Researcher: The target is a DUF5071 domain-containing protein from Chitinophaga, with this sequence: MKYPPFVPAHKSDEEAIKLLRKTEWSKARPYAMALLEWLQDINSPHFNPIYNYLMPYIHELGAEFCEVFRSDDNIWKTNCIYLLEKARAPLSDTNLLALLMRIATDPTPGEICDDTAQAARELAEEWNLL

The starting minibinder is: MALSKFEQAMREAFRKQKAREQAVHEAVFAEMGVDDPEFAKEVIRDVYRELSPPNGSDRSGDAELVRKLIRERRAA

A model of the two together, with the target as the first chain:
């Protein structure tokens, strides 16, 4: 799938980030999943710019977060829990809340190893789900 | 002014993943006899030119990518 120029093509794509900062959310919204994929690696040079760009729109991304929580990439799940905490309130997506609670209360061994379970439990407590 | 639990966790995750990445690169450089810092910088630049982000939980290909890029530069 070909992406617009504001979605980074590789780790050195600084031009994409410059464009993303100037891109209206309505234009970026269809590509939110592609942007979230750049949160897989917290030490990526694109992590912080993309994390900060998405932060005001977290409440619109319930379906995308659900895809993350269904994946096998536990570090990605953990990083997205860090972003979800910035929403200041629980999202309304009930599928997301159920997936968060499953991770918090019945984690896989990988979710324990990659701190996903701990992050999910702390977020669930903050959101008064536990 | 104290960092929140989540801010502390993010800083620790950054340090841990950064250290893991550096350790993989350094181990392969030692394995393959890369001791020229300018050559090592070029290899790391090549690593950063790879398309699509790495899977955060599956880093099993990181060392092989570095080996491949070293071999390519030596053959050029």
């Amino acid at each position: 799938m070909k992406y617009p120029p504001f979605v980074p093509a590789h780790k050195s794509d600084e031009e994409a980030i410059k464009l993303l900062r100037k891109t209206e959310w309505s234009k970026a919204r269809p590509y939110a999943m592609a942007l979230l994929e750049w949160l897989q690696d917290i030490n990526s040079p694109h992590f912080n710019p993309i994390y900060n760009y998405l932060m005001p729109y977290i409440h619109e991304l319930g379906a995308e977060f659900c895809e993350v929580f269904r994946s096998d990439d536990n570090i990605w799940k953990t990083n997205c829990i860090y972003l979800l905490e910035k929403a200041r309130a629980p999202l309304s997506d009930t599928n997301l809340l159920a997936l968060l609670m499953r991770i918090a209360t019945d984690p896989t061994p990988g979710e324990i190893c990659d701190d996903t379970a701990q992050a999910a439990r702390e977020l669930a407590e903050e959101w008064n789900l536990l | 002014m104290a960092l929140s639990k989540f801010e502390q966790a993010m800083r620790e995750a950054f340090r841990k993943q950064k250290a893991r990445e550096q350790a993989v690169h350094e181990a392969v450089f030692a394995e393959m006899g890369v001791d020229d810092p300018e050559f090592a910088k070029e290899v790391i630049r090549d690593v950063y030119r790879e398309l699509s982000p790495p899977n955060g939980s599956d880093r099993s290909g990181d060392a092989e990518l570095v080996r491949k890029l070293i071999r390519e530069r030596r053959a050029a």

Modeller: Every structure and binding outcome here comes from computation, not experiment.

Researcher: What does P53Y do in the binder's loop?

Modeller: It is computed to be unfavorable. Pro53 rests against the target's Glu37 and Trp38, whereas the tyrosine variant has no reliable placement. Proline's compact, rigid ring may both fit there and shape the loop. The starting design remains the reference, the best so far.

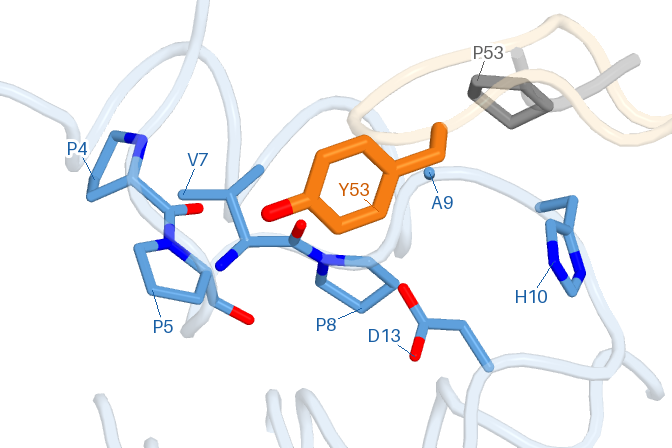
P53Y overlaid on the earlier pose near target Pro8, Ala9 and His10, with the old side chain gray, the new one orange and target residues blue. Throughout, dashed lines are the polar contacts of just the one model drawn; only those that persist from model to model count as bonds in the text.

Researcher: And E7Q, in the first helix?

Modeller: That variant is less likely to bind, by the model. Glu7 only grazes the target's Lys86, yet glutamine leaves the pose uncertain. Losing a negative charge near that lysine could be the cause, so Glu7 stays.

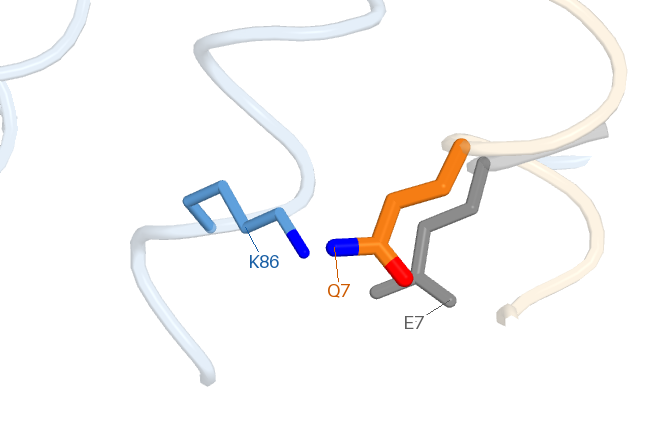
E7Q overlaid on the earlier pose, with target Lys86.

Researcher: What about Q17S, further along that helix?

Modeller: It is computed to be strongly favorable. Gln17 lies against the target's Ile42 and hydrogen-bonds to its backbone, while its own backbone bonds to target Asn43. Ser17 trades these for a hydrogen bond to target Asp41. A short hydroxyl side chain suits a carboxylate partner and may let the helix settle better against this target loop. This variant becomes the reference.

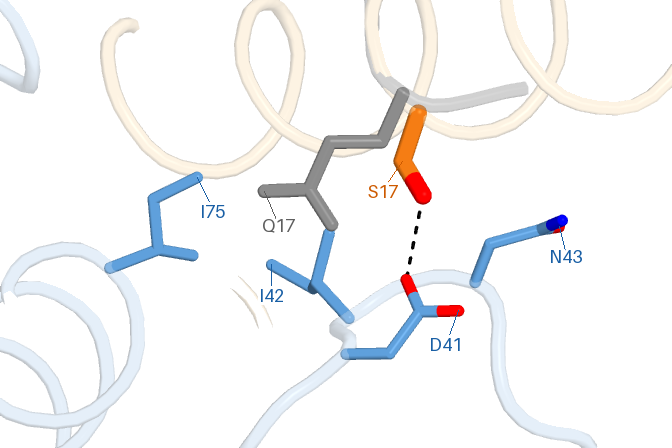
Q17S with target Asp41, Ile42, Asn43 and Ile75.

Researcher: How does G56A fare in the binder's loop?

Modeller: By the model, it is less likely to bind. The Gly56 backbone hydrogen-bonds to the target's Asp73, while alanine sits against target Gln40 and Ile75 without that bond. The loop may need a backbone shape that glycine adopts more easily, and we keep the glycine.

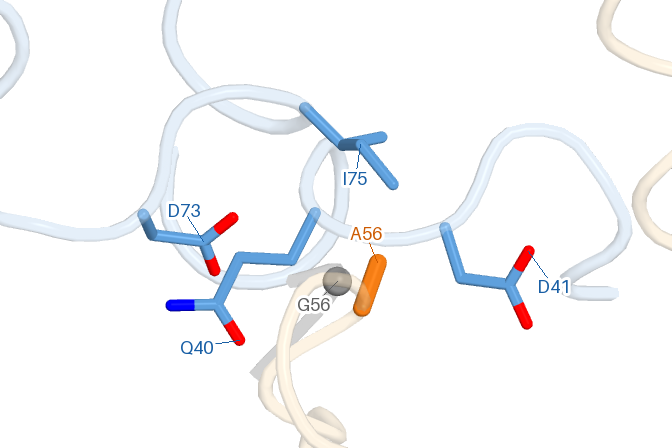
G56A with target Gln40, Asp41, Asp73 and Ile75.

Researcher: What happens with K5P, near the start of the first helix?

Modeller: The computed effect is neutral. Lys5 leans on the target's Glu122, which proline hardly reaches, so that contact seems dispensable. Proline is also often tolerated in a helix's first turn. The reference is unchanged.

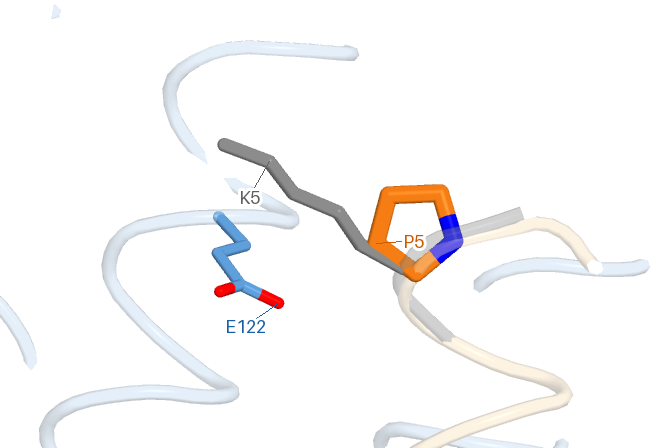
K5P with target Glu122.

Researcher: And K18N, in the same helix?

Modeller: It is much less likely to bind, by the model. Lys18 just brushes the target's Asn43. Asn18 touches and hydrogen-bonds to target Lys86, but with the binder in a different pose, so this is no simple addition to the existing interface. Lys18 stays.

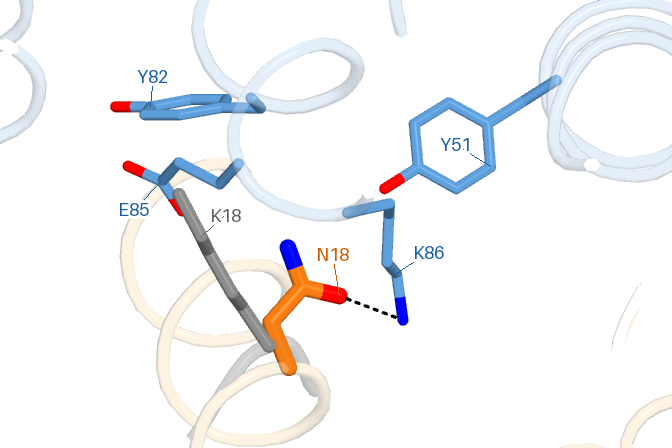
K18N with the old binder overlaid on the new pose, near target Tyr51, Tyr82, Glu85 and Lys86.

Researcher: What does R49K do in the second helix?

Modeller: The model finds it about as likely to bind. Both residues make only glancing contact with the target's His10 and Ser12, and both are long and positively charged, which may make them interchangeable. We keep Arg49.

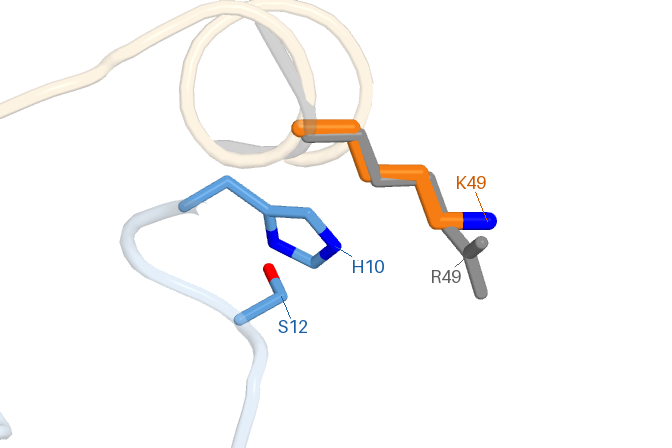
R49K with target His10 and Ser12.

Researcher: What about L51I, in the loop just after that helix?

Modeller: That swap is computed to be favorable. Both residues lie against the target's Lys11 and share a backbone-to-backbone hydrogen bond with it, so the contacts don't explain the gain. Isoleucine branches closer to the backbone, which might steady that pairing. The reference now carries Q17S and L51I.

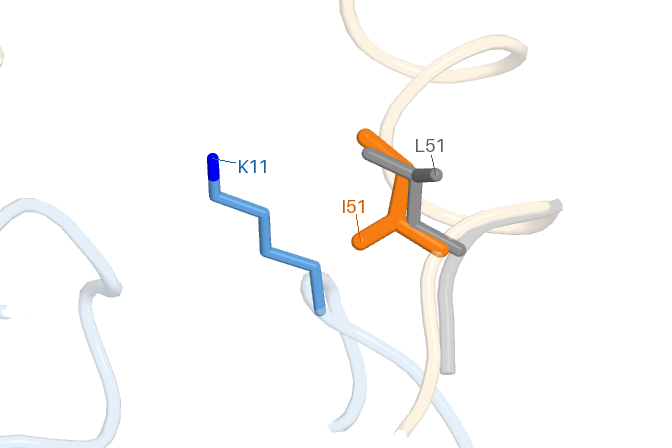
L51I with target Lys11.

Researcher: How does K18M compare?

Modeller: It is computed to be strongly unfavorable. Lys18 has only its faint contact with the target's Asn43, yet methionine leaves no dependable pose. The contacts offer little explanation. Since asparagine and methionine both remove a positive charge, that charge may matter, and we retain the lysine.

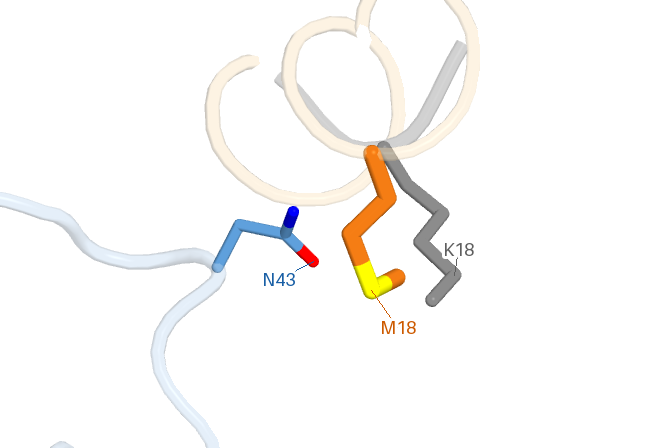
K18M overlaid on the earlier pose, with target Asn43.

Researcher: And P54T, in the binder's loop?

Modeller: It is computed to be neutral. The Pro54 backbone hydrogen-bonds to the target's Gln40, whereas threonine makes no lasting contact. The binder's Tyr48 also loses touch with target Pro45. Neither contact appears essential, but with nothing gained the reference stands.

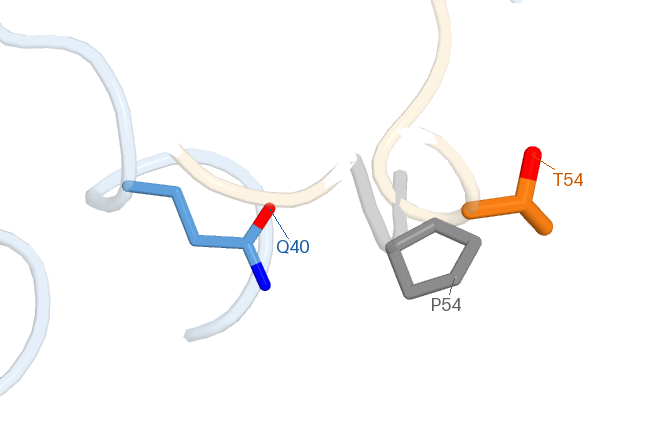
P54T with target Gln40.

Researcher: What does I51N do?

Modeller: By the model, it makes binding less likely. Ile51 has its packing and backbone bond with the target's Lys11, while asparagine loses both and merely skims target Ala9. The binder's Pro53 also comes away from target Glu37. Leucine and isoleucine both hold Lys11, which suggests that a hydrophobic side chain against the lysine's carbon stem supports the loop. Ile51 stays.

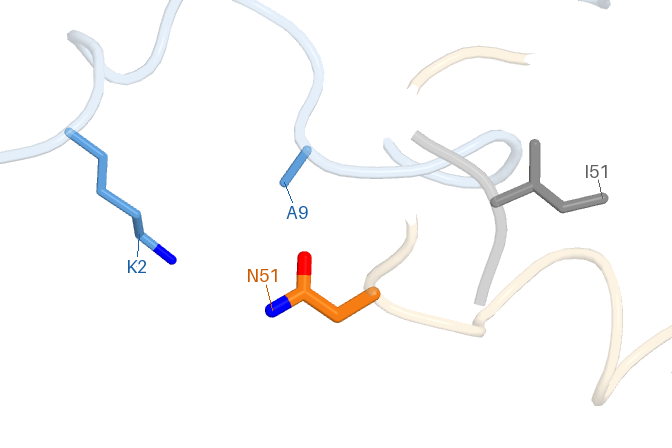
I51N with the old binder overlaid on the new pose, near target Lys2 and Ala9.

Researcher: What about E21A, in the first helix?

Modeller: That variant is far less likely to bind, by the model. In the reference, Glu21 forms a salt bridge with the target's Lys11 and a hydrogen bond with its Asn43. Alanine can make neither, and no trustworthy pose emerges. The glutamate probably anchors the helix to both target loops, and it stays.

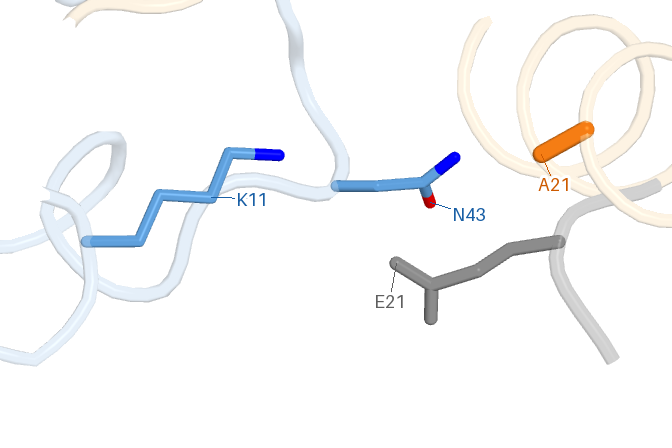
E21A with target Lys11 and Asn43.

Researcher: How does F6Y fare, back near the start of that helix?

Modeller: It is computed to be unfavorable. Phe6 nestles against the target's Tyr82, Glu85, Glu122 and Leu123. Tyrosine keeps the two glutamate contacts and hydrogen-bonds to target Glu126 and the backbones of Glu122 and Leu123, but no longer packs against Tyr82 or Leu123. The new bonds apparently don't repay the lost hydrophobic fit, so we keep Phe6.

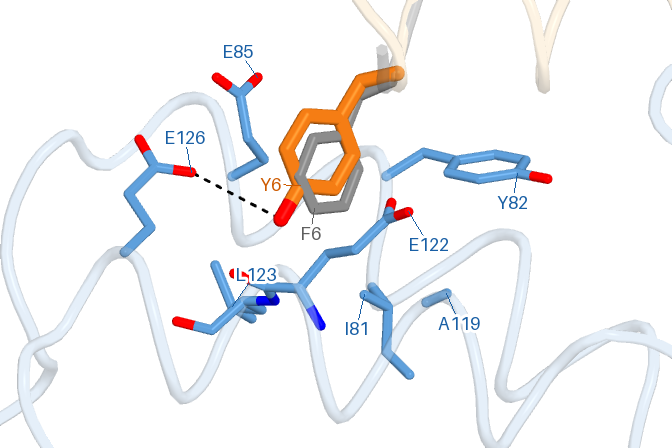
F6Y with target Tyr82, Glu85, Glu122, Leu123 and Glu126.

Researcher: And A13M, on the same face?

Modeller: The model makes it less likely to bind. Ala13 touches the target's Ile42, and methionine keeps that contact while also reaching target Thr78. The extra bulk may crowd a spot where the helix lies close to the target. Ala13 remains.

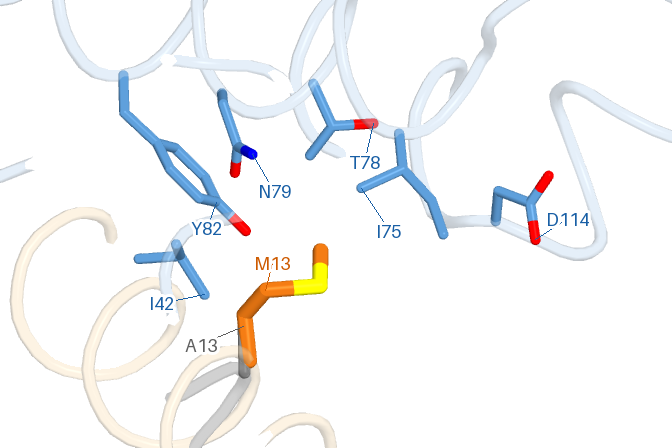
A13M with target Ile42, Thr78 and Tyr82.

Researcher: What happens with R49L?

Modeller: The swap is computed to be highly unfavorable. Arg49 rests on the target's His10 in the current reference, and the leucine variant cannot be placed with confidence. Since lysine is tolerated, the position seems to need length, positive charge or both. Arg49 stays.

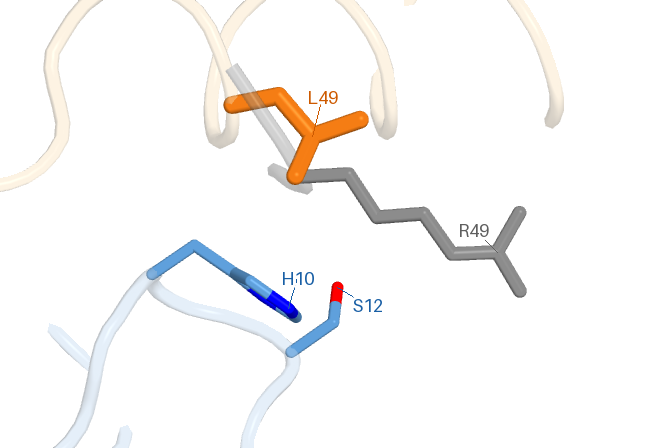
R49L with target His10 and Ser12.

Researcher: And S57V, in the binder's loop?

Modeller: It is much less likely to bind, by the model. Ser57 hydrogen-bonds to the target's Asp73 and sits against its Ile75. Valine has no hydroxyl to offer and makes no stable contact. Instead, the binder's Asp58 forms a salt bridge with target Lys11 and its Ser60 hydrogen-bonds to that lysine, though Asp58 also nears the like-charged target Asp41. The loop seems to shift once its serine anchor is gone, so we keep Ser57.

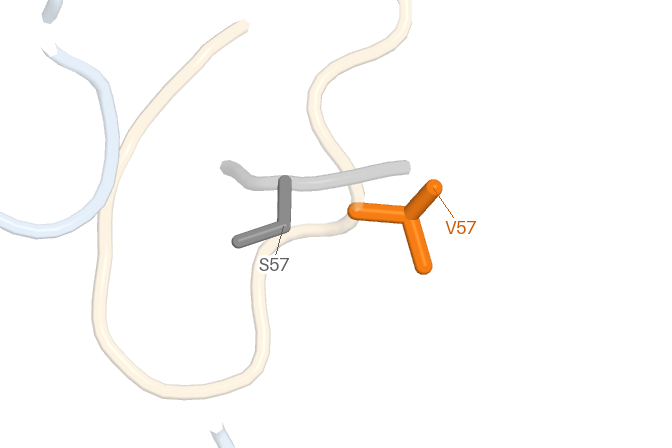
S57V with the old binder overlaid on the new pose, and no target residue near enough to be drawn.

Researcher: Which design is best overall?

Modeller: The one carrying Q17S and L51I. By the model, it is far more likely to bind than the starting design, and its interface is predicted with confidence. Its sequence is: MALSKFEQAMREAFRKSKAREQAVHEAVFAEMGVDDPEFAKEVIRDVYREISPPNGSDRSGDAELVRKLIRERRAA

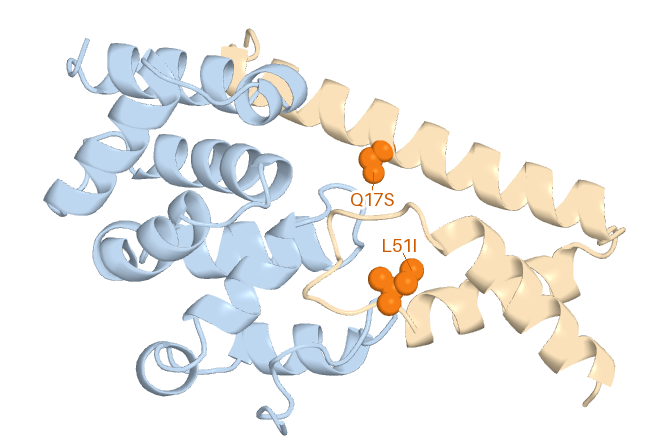
The final complex, with the target pale blue, the binder pale orange and the side chains that differ from the start as orange spheres.

Researcher: So what does this target want from a binder?

Modeller: Along the binder's first helix, the predictions favor a hydrophobic face: Phe6 against target Tyr82 and Leu123, Met10 and Phe14 on target Ile42, and a small Ala13 between them. Around it they favor specific polar partners, with Ser17 bonding to target Asp41, and Glu7 and Glu21 forming salt bridges with target Lys86 and Lys11.

From the second helix and loop, they favor Tyr48 and a hydrophobic Ile51 holding target Lys11 by both backbone and side chain. The loop does best with Pro53 on target Glu37 and Trp38, glycine at 56, and the Ser57 hydroxyl on target Asp73. Binder positions 5 and 54 look more forgiving.

The predictions disfavor removing the binder's charges at 7, 18, 21 or 49, even where the contacts look slight. They also disfavor added bulk at 13, 53 or 56, asparagine at 51, valine at 57, and trading hydrophobic packing for hydrogen bonds at 6.